# Fitting a nanobody to a fish cystatin

This site poses a problem of mixed chemistry: nonpolar and aromatic side chains on the target's strands lie near an acidic helix and loops bearing charged groups. A binder has to cover that surface while compensating for the water it strips from polar atoms. The target is cystatin from Cyprinoidei, and the binder is a nanobody. All structures here are computed rather than measured, as is every verdict on whether a mutation strengthens binding, weakens it or leaves it alone.

Target sequence: MNTEMLKCGEWTPEEPITPEEEDICLKMKSDIEKKAGVTFKAYIPLSFRTQLVSGTNHLVKVYVGVGVCVHAMIYEALPCSGRKMTVTGVQHPKIACEPLIPFGH

Starting nanobody: EVQLVESGGGLVQPGRSLTLSCAASGSTSGVAFAGWYRQAPGKQRELVAAIAVRTIYYADSVKGRFTISRDNAKNSIYLQMNSLRPEDTALYYCARVIVRGGVYEYWGQGTQVTVSS

Predicted complex (target, then binder):
Amino acid sequence: MNTEMLKCGEWTPEEPITPEEEDICLKMKSDIEKKAGVTFKAYIPLSFRTQLVSGTNHLVKVYVGVGVCVHAMIYEALPCSGRKMTVTGVQHPKIACEPLIPFGH
Amino acid sequence: EVQLVESGGGLVQPGRSLTLSCAASGSTSGVAFAGWYRQAPGKQRELVAAIAVRTIYYADSVKGRFTISRDNAKNSIYLQMNSLRPEDTALYYCARVIVRGGVYEYWGQGTQVTVSS
Repeated sequence: MNTEMLKCGEWTPEEPITPEEEDICLKMKSDIEKKAGVTFKAYIPLSFRTQLVSGTNHLVKVYVGVGVCVHAMIYEALPCSGRKMTVTGVQHPKIACEPLIPFGH
Repeated sequence: EVQLVESGGGLVQPGRSLTLSCAASGSTSGVAFAGWYRQAPGKQRELVAAIAVRTIYYADSVKGRFTISRDNAKNSIYLQMNSLRPEDTALYYCARVIVRGGVYEYWGQGTQVTVSS
């Protein structure tokens, strides 16, 4: 099995940010800030995990200050649904070394 | 393990330039970003500039005056500091954030930059 393939319903391990996931983090910055209730001066995507559902859940870790991160859950709809992205949850502040642990409902 | 060594600090007059260097030893695998921080006496440490995979960040106070660059072959980052001001006086640290089963921050010992008449 290709190591880049996602198993349906399972979360991938925490991995260093890729260009694709970086683009998602940057696109969703204002929505993440809105849920966190702050505007981030530093905003540097660090790592991510994904989960294949009907679409994709992206759990991302973004560096936002000295020793401080935000963890965000971003749902990406299927291509046939236009790949609409929604920030479904935010955890802030987080310590930078904290592992990405799936959260939400 | 990653070790970071800064160099290039010193005493300079306002309006002059300095280049800081930071050489890293150890694996470059999993580096999420590398950057420069500074801490002035009585102030909190702040991020000055950073290079991520494709993203470059500058603090507002240094935009247009400071330039971060990276040389992957030398495992080094640089900070070109132009038009230096007295408020740029601080201990400058380089740092790396590595993602390898977790997030790890590595720091240098710092190099002093003093901007004074």

Residues are numbered sequentially along each chain, without an antibody numbering scheme. Every mutation is made in the binder, whose variable loops are CDR1, CDR2 and CDR3. Each round modifies the incumbent, the best design so far, and is judged against it.

## CDR1 and the target's strands

Round 1. What does Phe33Trp do in CDR1?

Prediction: It impairs modelled binding, so Phe33 stays. Phenylalanine lies against the target's Ile44, Leu46 and Tyr63, a largely hydrophobic patch on the strands. Tryptophan keeps Ile44 and Leu46 but loses Tyr63, which suggests that the larger ring system cannot settle in the same way.

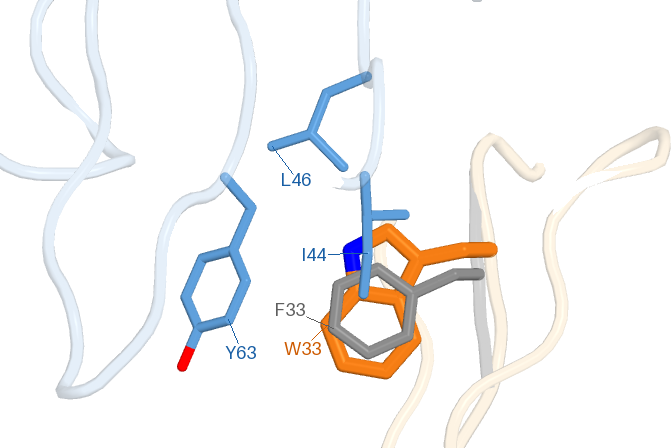
Phe33Trp beside target Ile44, Leu46 and Tyr63, with the old side chain gray, the new one orange and target residues blue. The close-ups each come from a single predicted structure, whose polar contacts are dashed; some don't hold up in repeat predictions, and the text doesn't count them.

## CDR2, the helix and the nearby loop

Round 2. How does Arg54Tyr fare in CDR2?

Prediction: Binding is expected to be about the same, and the incumbent stands. Arginine forms salt bridges with target Glu22 and Asp23, rests on Pro19 and hydrogen-bonds to its backbone. Tyrosine instead lies along target Ile17, Thr18 and Pro19, while binder Thr55 loses its backbone hydrogen bond to Glu22. The new packing may offset the lost polar interactions.

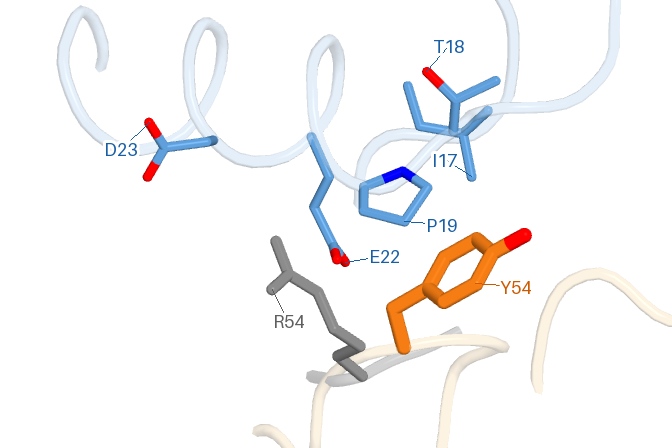
Arg54Tyr with target Ile17, Thr18, Pro19, Glu22 and Asp23.

Round 3. What follows when Tyr57Phe removes a hydroxyl from CDR2?

Prediction: Computed binding is essentially unchanged, and Tyr57 remains. Either ring contacts target Ala42 and Ile44, so the hydroxyl appears to contribute little.

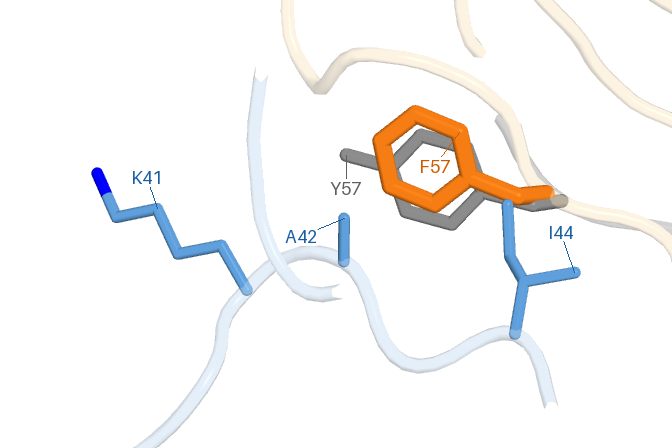
Tyr57Phe near target Lys41, Ala42 and Ile44.

Round 4. What is the effect of Thr55Ile in CDR2?

Prediction: The mutant is predicted to bind more tightly and becomes the incumbent. Threonine hydrogen-bonds to target Glu22 through both backbone and side chain. Isoleucine gives up those bonds and nestles against Glu22, Leu26 and Pro45. Covering nonpolar surface between helix and strand is probably worth more here than hydrogen bonds that water can also supply.

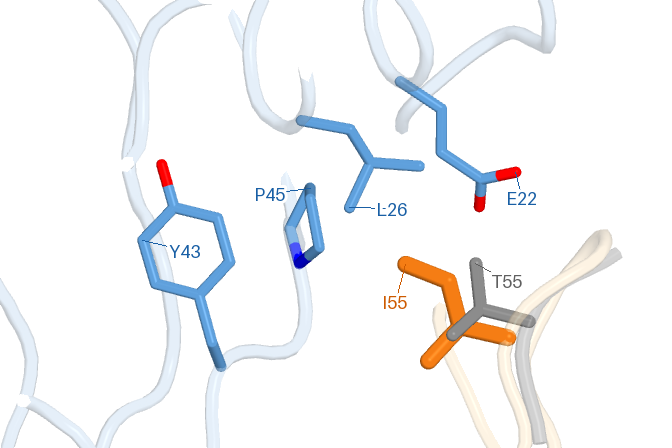
Thr55Ile among target Glu22, Leu26, Tyr43 and Pro45.

## CDR3 and the loop before the helix

Round 5. How does the design respond to Val99Tyr in CDR3?

Prediction: Binding is predicted to be far weaker, and Val99 is kept. In the incumbent, valine fits against target Glu14, Glu15, Pro16 and Ser47. Tyrosine retains Pro16 and Ser47 and reaches Leu46, but leaves the glutamates. Binder Ala32 also parts from target Leu46, and binder Val103 from target Lys61, as though the bulky ring displaces its neighbours.

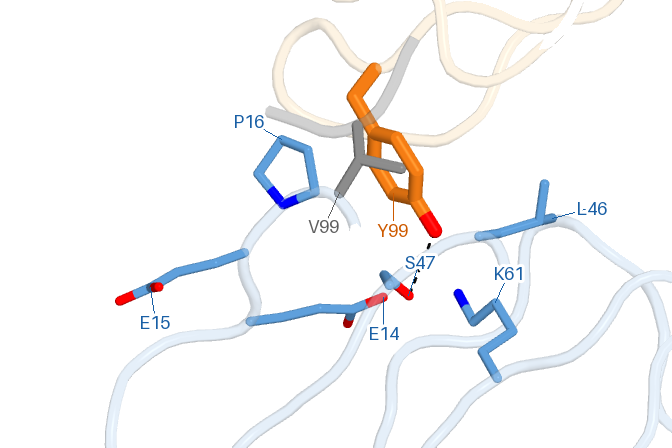
Val99Tyr with target Glu14, Glu15, Pro16, Leu46, Ser47 and Lys61.

## CDR1 and CDR2 across helix and strands

Round 6. What does Ile55Val change?

Prediction: Modelled binding holds about level, so Ile55 stays. The shorter valine still touches target Glu22 and Leu26 and restores the backbone hydrogen bond to Glu22, but no longer reaches Pro45. Binder Val99 also loses target Glu15. Gains and losses seem to balance, leaving either branched hydrocarbon suitable.

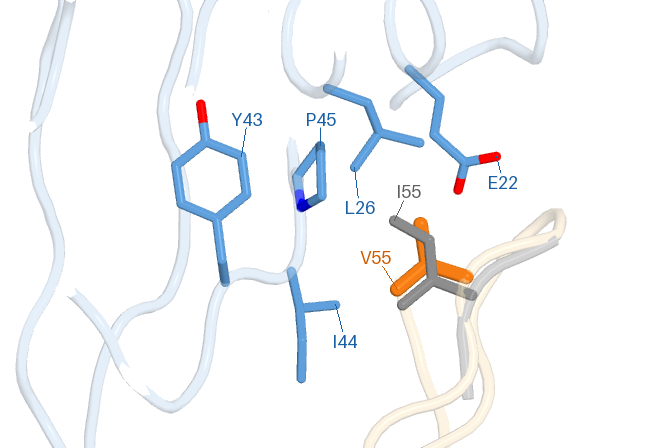
Ile55Val beside target Glu22, Leu26 and Pro45.

Round 7. What happens with Ala32Lys in CDR1?

Prediction: This is predicted to impair binding severely, and it is discarded. Alanine sits against target Leu46, whereas the lysine mutant cannot be placed reliably on the target. There are thus no new contacts to read, though a long, charged side chain is plausibly a poor match for a close nonpolar neighbour.

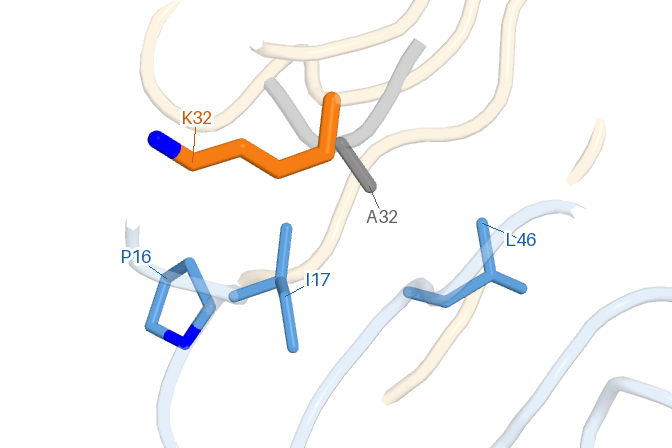
Ala32Lys near target Pro16, Ile17 and Leu46.

Round 8. How does Phe33Trp fare now that the incumbent carries Ile55?

Prediction: The mutant is expected to bind much more weakly, and Phe33 again stays. Phenylalanine's fit against target Ile44, Leu46 and Tyr63 gives way to a complex too uncertain to interpret. Excess bulk is a reasonable inference, consistent with round 1.

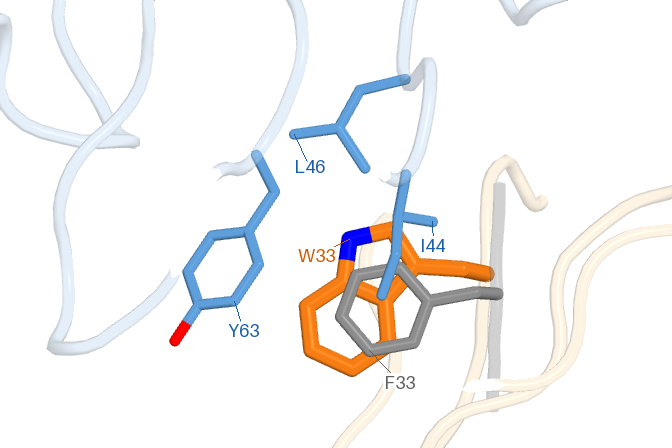
Phe33Trp shown with target Ile44, Leu46 and Tyr63.

Round 9. What does Phe33Asn do at the same position?

Prediction: It weakens predicted binding and is not kept. Asparagine touches target Ile44 but misses Leu46 and Tyr63. Binder Tyr37 loses its hydrogen bond to Tyr63, and binder Arg54 its salt bridge to Glu22, although binder Val53 gains contacts with target Thr18 and Glu22. Taken with the tryptophan results, this suggests that the patch suits a nonpolar side chain of about phenylalanine's size.

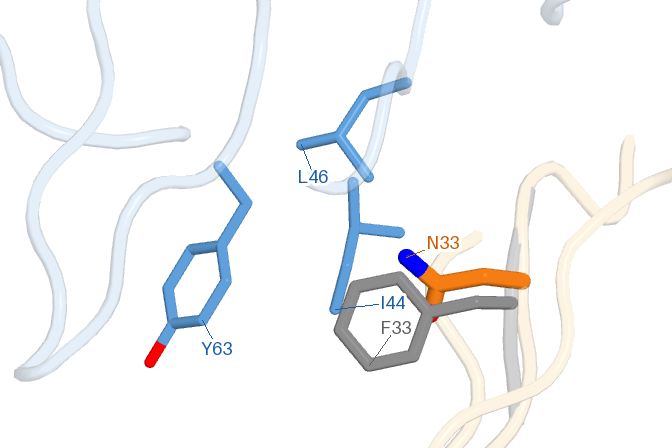
Phe33Asn facing target Ile44, Leu46 and Tyr63.

Round 10. What comes of Ala52Gly in CDR2?

Prediction: The mutation is predicted to improve binding, and Gly52 joins Ile55 in the incumbent. Alanine and glycine alike only graze target Glu22 and Ile44, so the contacts do not explain the gain. Glycine permits more backbone conformations and might let the loop sit more comfortably, but that is conjecture.

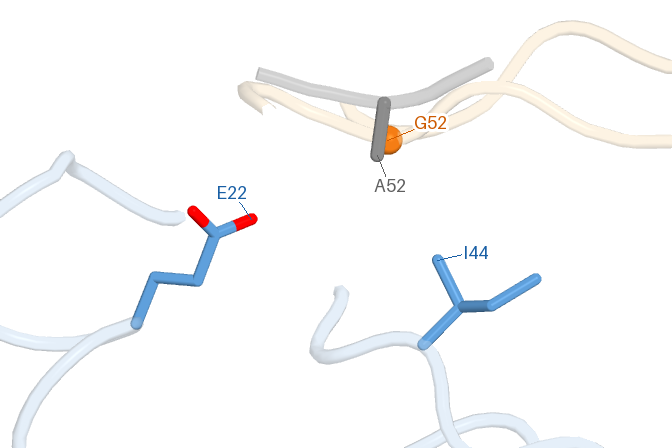
Ala52Gly near target Glu22 and Ile44.

## CDR3 over the strands and rim

Round 11. How does Val97Ile in CDR3 affect the design?

Prediction: Tighter binding is expected, and Ile97 is carried forward. Valine contacts target Leu46; isoleucine, larger by a methylene group, keeps that contact and extends to Tyr63. It probably fills spare room over the same hydrophobic patch that binder Phe33 covers.

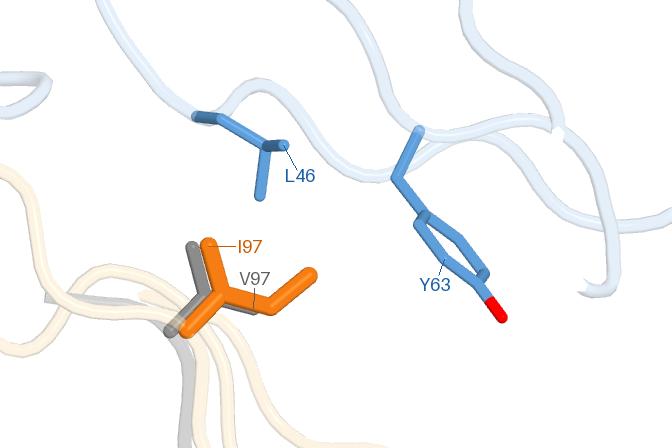
Val97Ile beside target Leu46 and Tyr63.

Round 12. What does Glu105Thr do farther along CDR3?

Prediction: It leaves computed binding much as it was, and Glu105 remains. Glutamate only brushes target Ala96, and threonine makes no lasting contact. The position seems too peripheral for this loss of charge to matter.

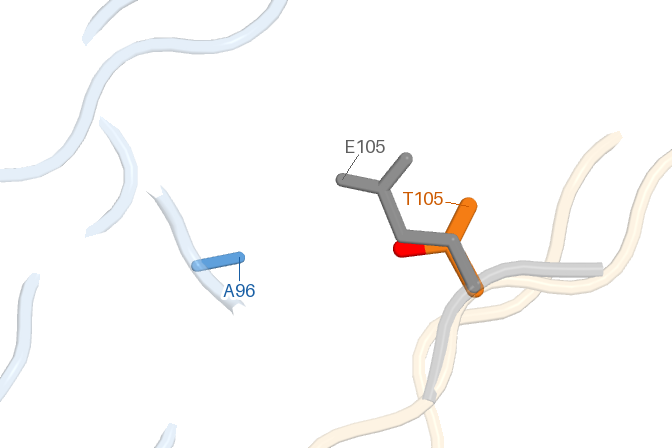
Glu105Thr with target Ala96.

## Along the CDR2 face

Round 13. What does Tyr57Phe do alongside Gly52, Ile55 and Ile97?

Prediction: Once more, no real change in binding is predicted, and tyrosine stays. Both rings now lie against target Lys41 and Ala42. The neighbours have shifted since round 3, yet the hydroxyl still looks dispensable.

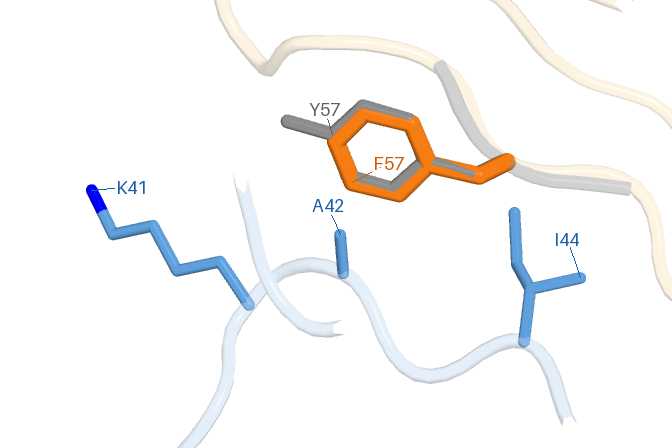
Tyr57Phe alongside target Lys41, Ala42 and Ile44.

Round 14. How does Arg54Lys compare with the incumbent?

Prediction: The two are modelled to bind about equally, so Arg54 is retained. Lysine preserves the salt bridge to target Asp23 and the backbone hydrogen bond that this position now makes to Glu22, but loses the Glu22 salt bridge and the Pro19 interactions. Possibly in compensation, binder Val53 gains a backbone hydrogen bond to Glu22, and binder Tyr57 touches target Ile44.

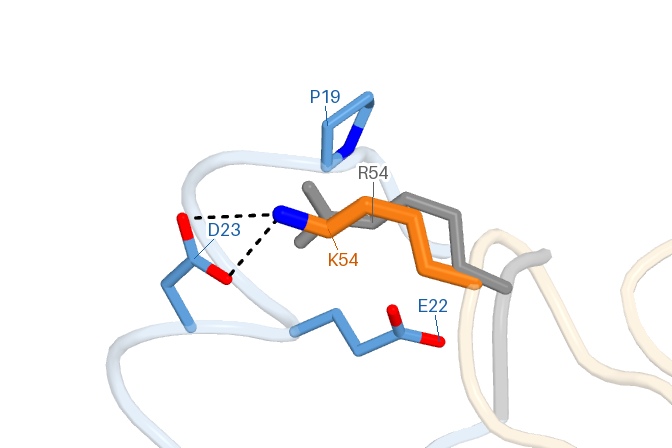
Arg54Lys with target Pro19, Glu22 and Asp23.

Round 15. What results from Arg54Asn, which removes the charge?

Prediction: Binding is expected to be roughly preserved, and the incumbent is unchanged. Asparagine gives up the salt bridges and target Pro19, but hydrogen-bonds to Glu22 through side chain and backbone. The backbones of binder Val53 and Ile55 also bond to Glu22, and binder Tyr57 reaches target Ile44. Positive charge therefore appears optional, perhaps because salt bridges here barely repay the cost of shedding water.

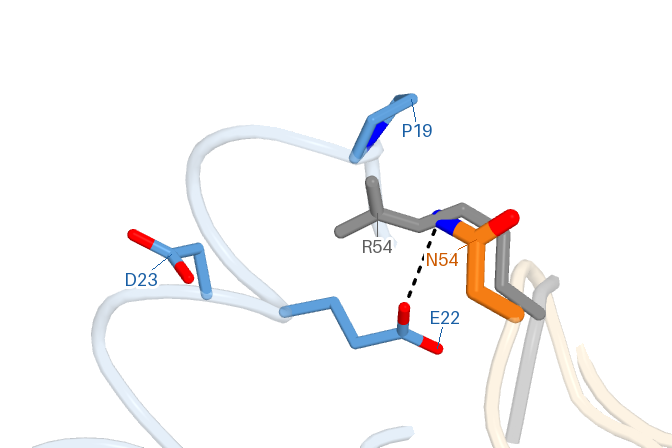
Arg54Asn beside target Pro19, Glu22 and Asp23.

Round 16. What is the effect of Ile55Trp?

Prediction: Modelled binding falls sharply, and Ile55 stays. Isoleucine fits among target Glu22, Leu26 and Pro45, but with tryptophan no trustworthy arrangement of the complex emerges. Since valine is tolerated, the likely lesson is that this nonpolar niche has a size limit.

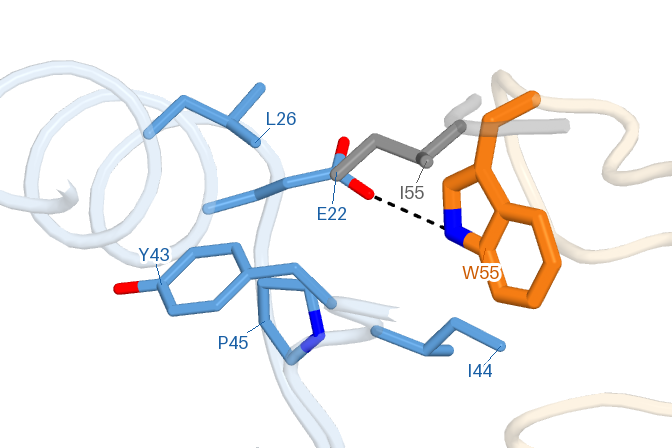
Ile55Trp among target Glu22, Leu26, Tyr43, Ile44 and Pro45.

Round 17. How does Ala50Ile fare in CDR2?

Prediction: The mutant is predicted to bind more weakly, leaving Ala50 in place. Alanine scarcely reaches target Ile44, while isoleucine presses against Ile44 and Tyr63. However, binder Ile97 loses Tyr63, binder Val53 loses target Ile17, and binder Arg54 loses its backbone hydrogen bond to Glu22. The local gain seems to come at the expense of the wider fit.

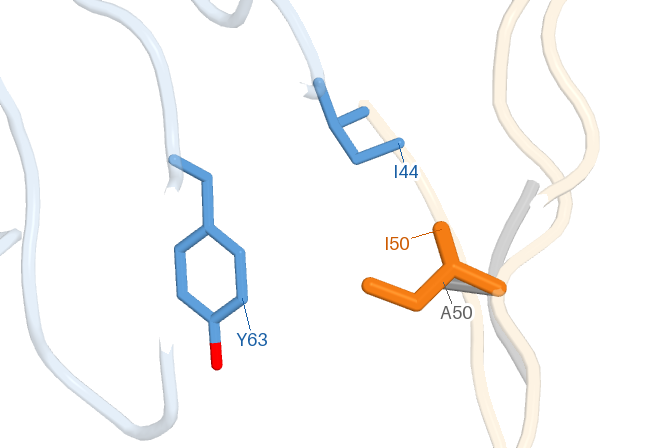
Ala50Ile near target Ile44 and Tyr63.

## The CDR1 edge

Round 18. What does Ala32Trp do?

Prediction: It is predicted to impair binding, so Ala32 remains. Alanine's contact with target Leu46 disappears, and tryptophan finds no stable partner. Binder Val31 picks up target Pro16, but binder Val99 leaves Glu14 and Glu15, and binder Arg54 loses its backbone hydrogen bond to Glu22. Together with the lysine result, this suggests little room for a large side chain.

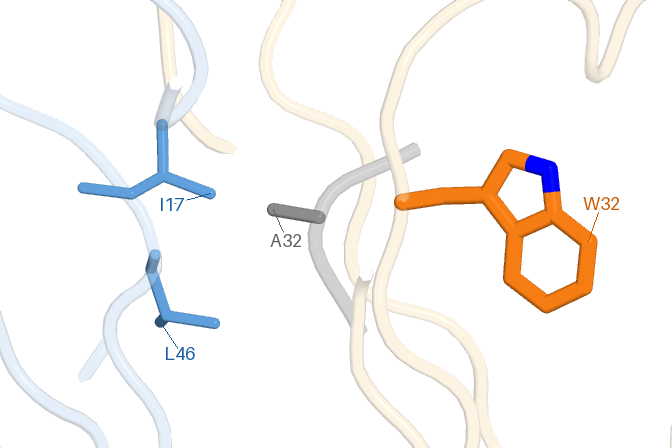
Ala32Trp with target Ile17 and Leu46.

## The whole interface

The best design overall is Ala52Gly/Thr55Ile/Val97Ile. It is predicted to bind far more tightly than the starting nanobody, and its interface is modelled with confidence.

Final nanobody: EVQLVESGGGLVQPGRSLTLSCAASGSTSGVAFAGWYRQAPGKQRELVAAIGVRIIYYADSVKGRFTISRDNAKNSIYLQMNSLRPEDTALYYCARIIVRGGVYEYWGQGTQVTVSS

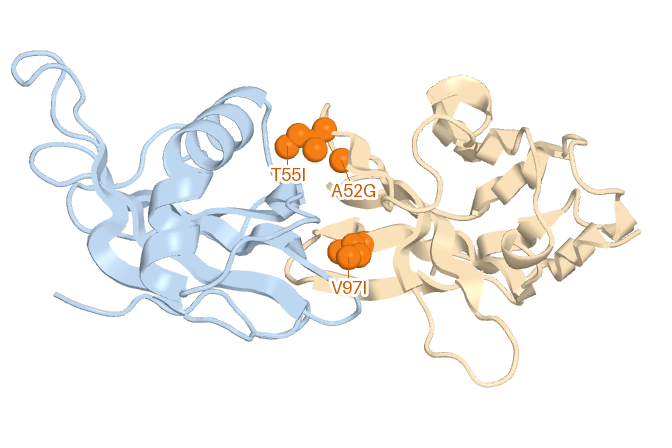
The final complex, with the target pale blue, the binder pale orange and the Ala52Gly/Thr55Ile/Val97Ile changes as orange spheres.

The predictions favor closely fitted nonpolar cover for the target's Ile44, Leu46 and Tyr63, supplied by phenylalanine at binder position 33 and isoleucine at 97. They also favor a medium, branched hydrocarbon at 55, isoleucine or valine, beside target Leu26. Around these anchors, compact binder residues do best among those tried: alanine at 32 and 50, valine at 99 and, for unclear reasons, glycine at 52.

Elsewhere the predictions allow more freedom. Binder position 54 accepts arginine, lysine, asparagine or tyrosine, 57 takes tyrosine or phenylalanine, and 105 takes glutamate or threonine. In the final model, the binder's framework adds a hydrogen bond from Tyr37 to target Tyr63 and a salt bridge from Asp60 to target Lys41, though no round isolates their value.

The changes to avoid, on these predictions, are tryptophan at 32, 33 or 55, tyrosine at 99, isoleucine at 50, lysine at 32 and asparagine at 33. This target appears to reward added hydrophobic contact only when the surrounding interface can stay in place.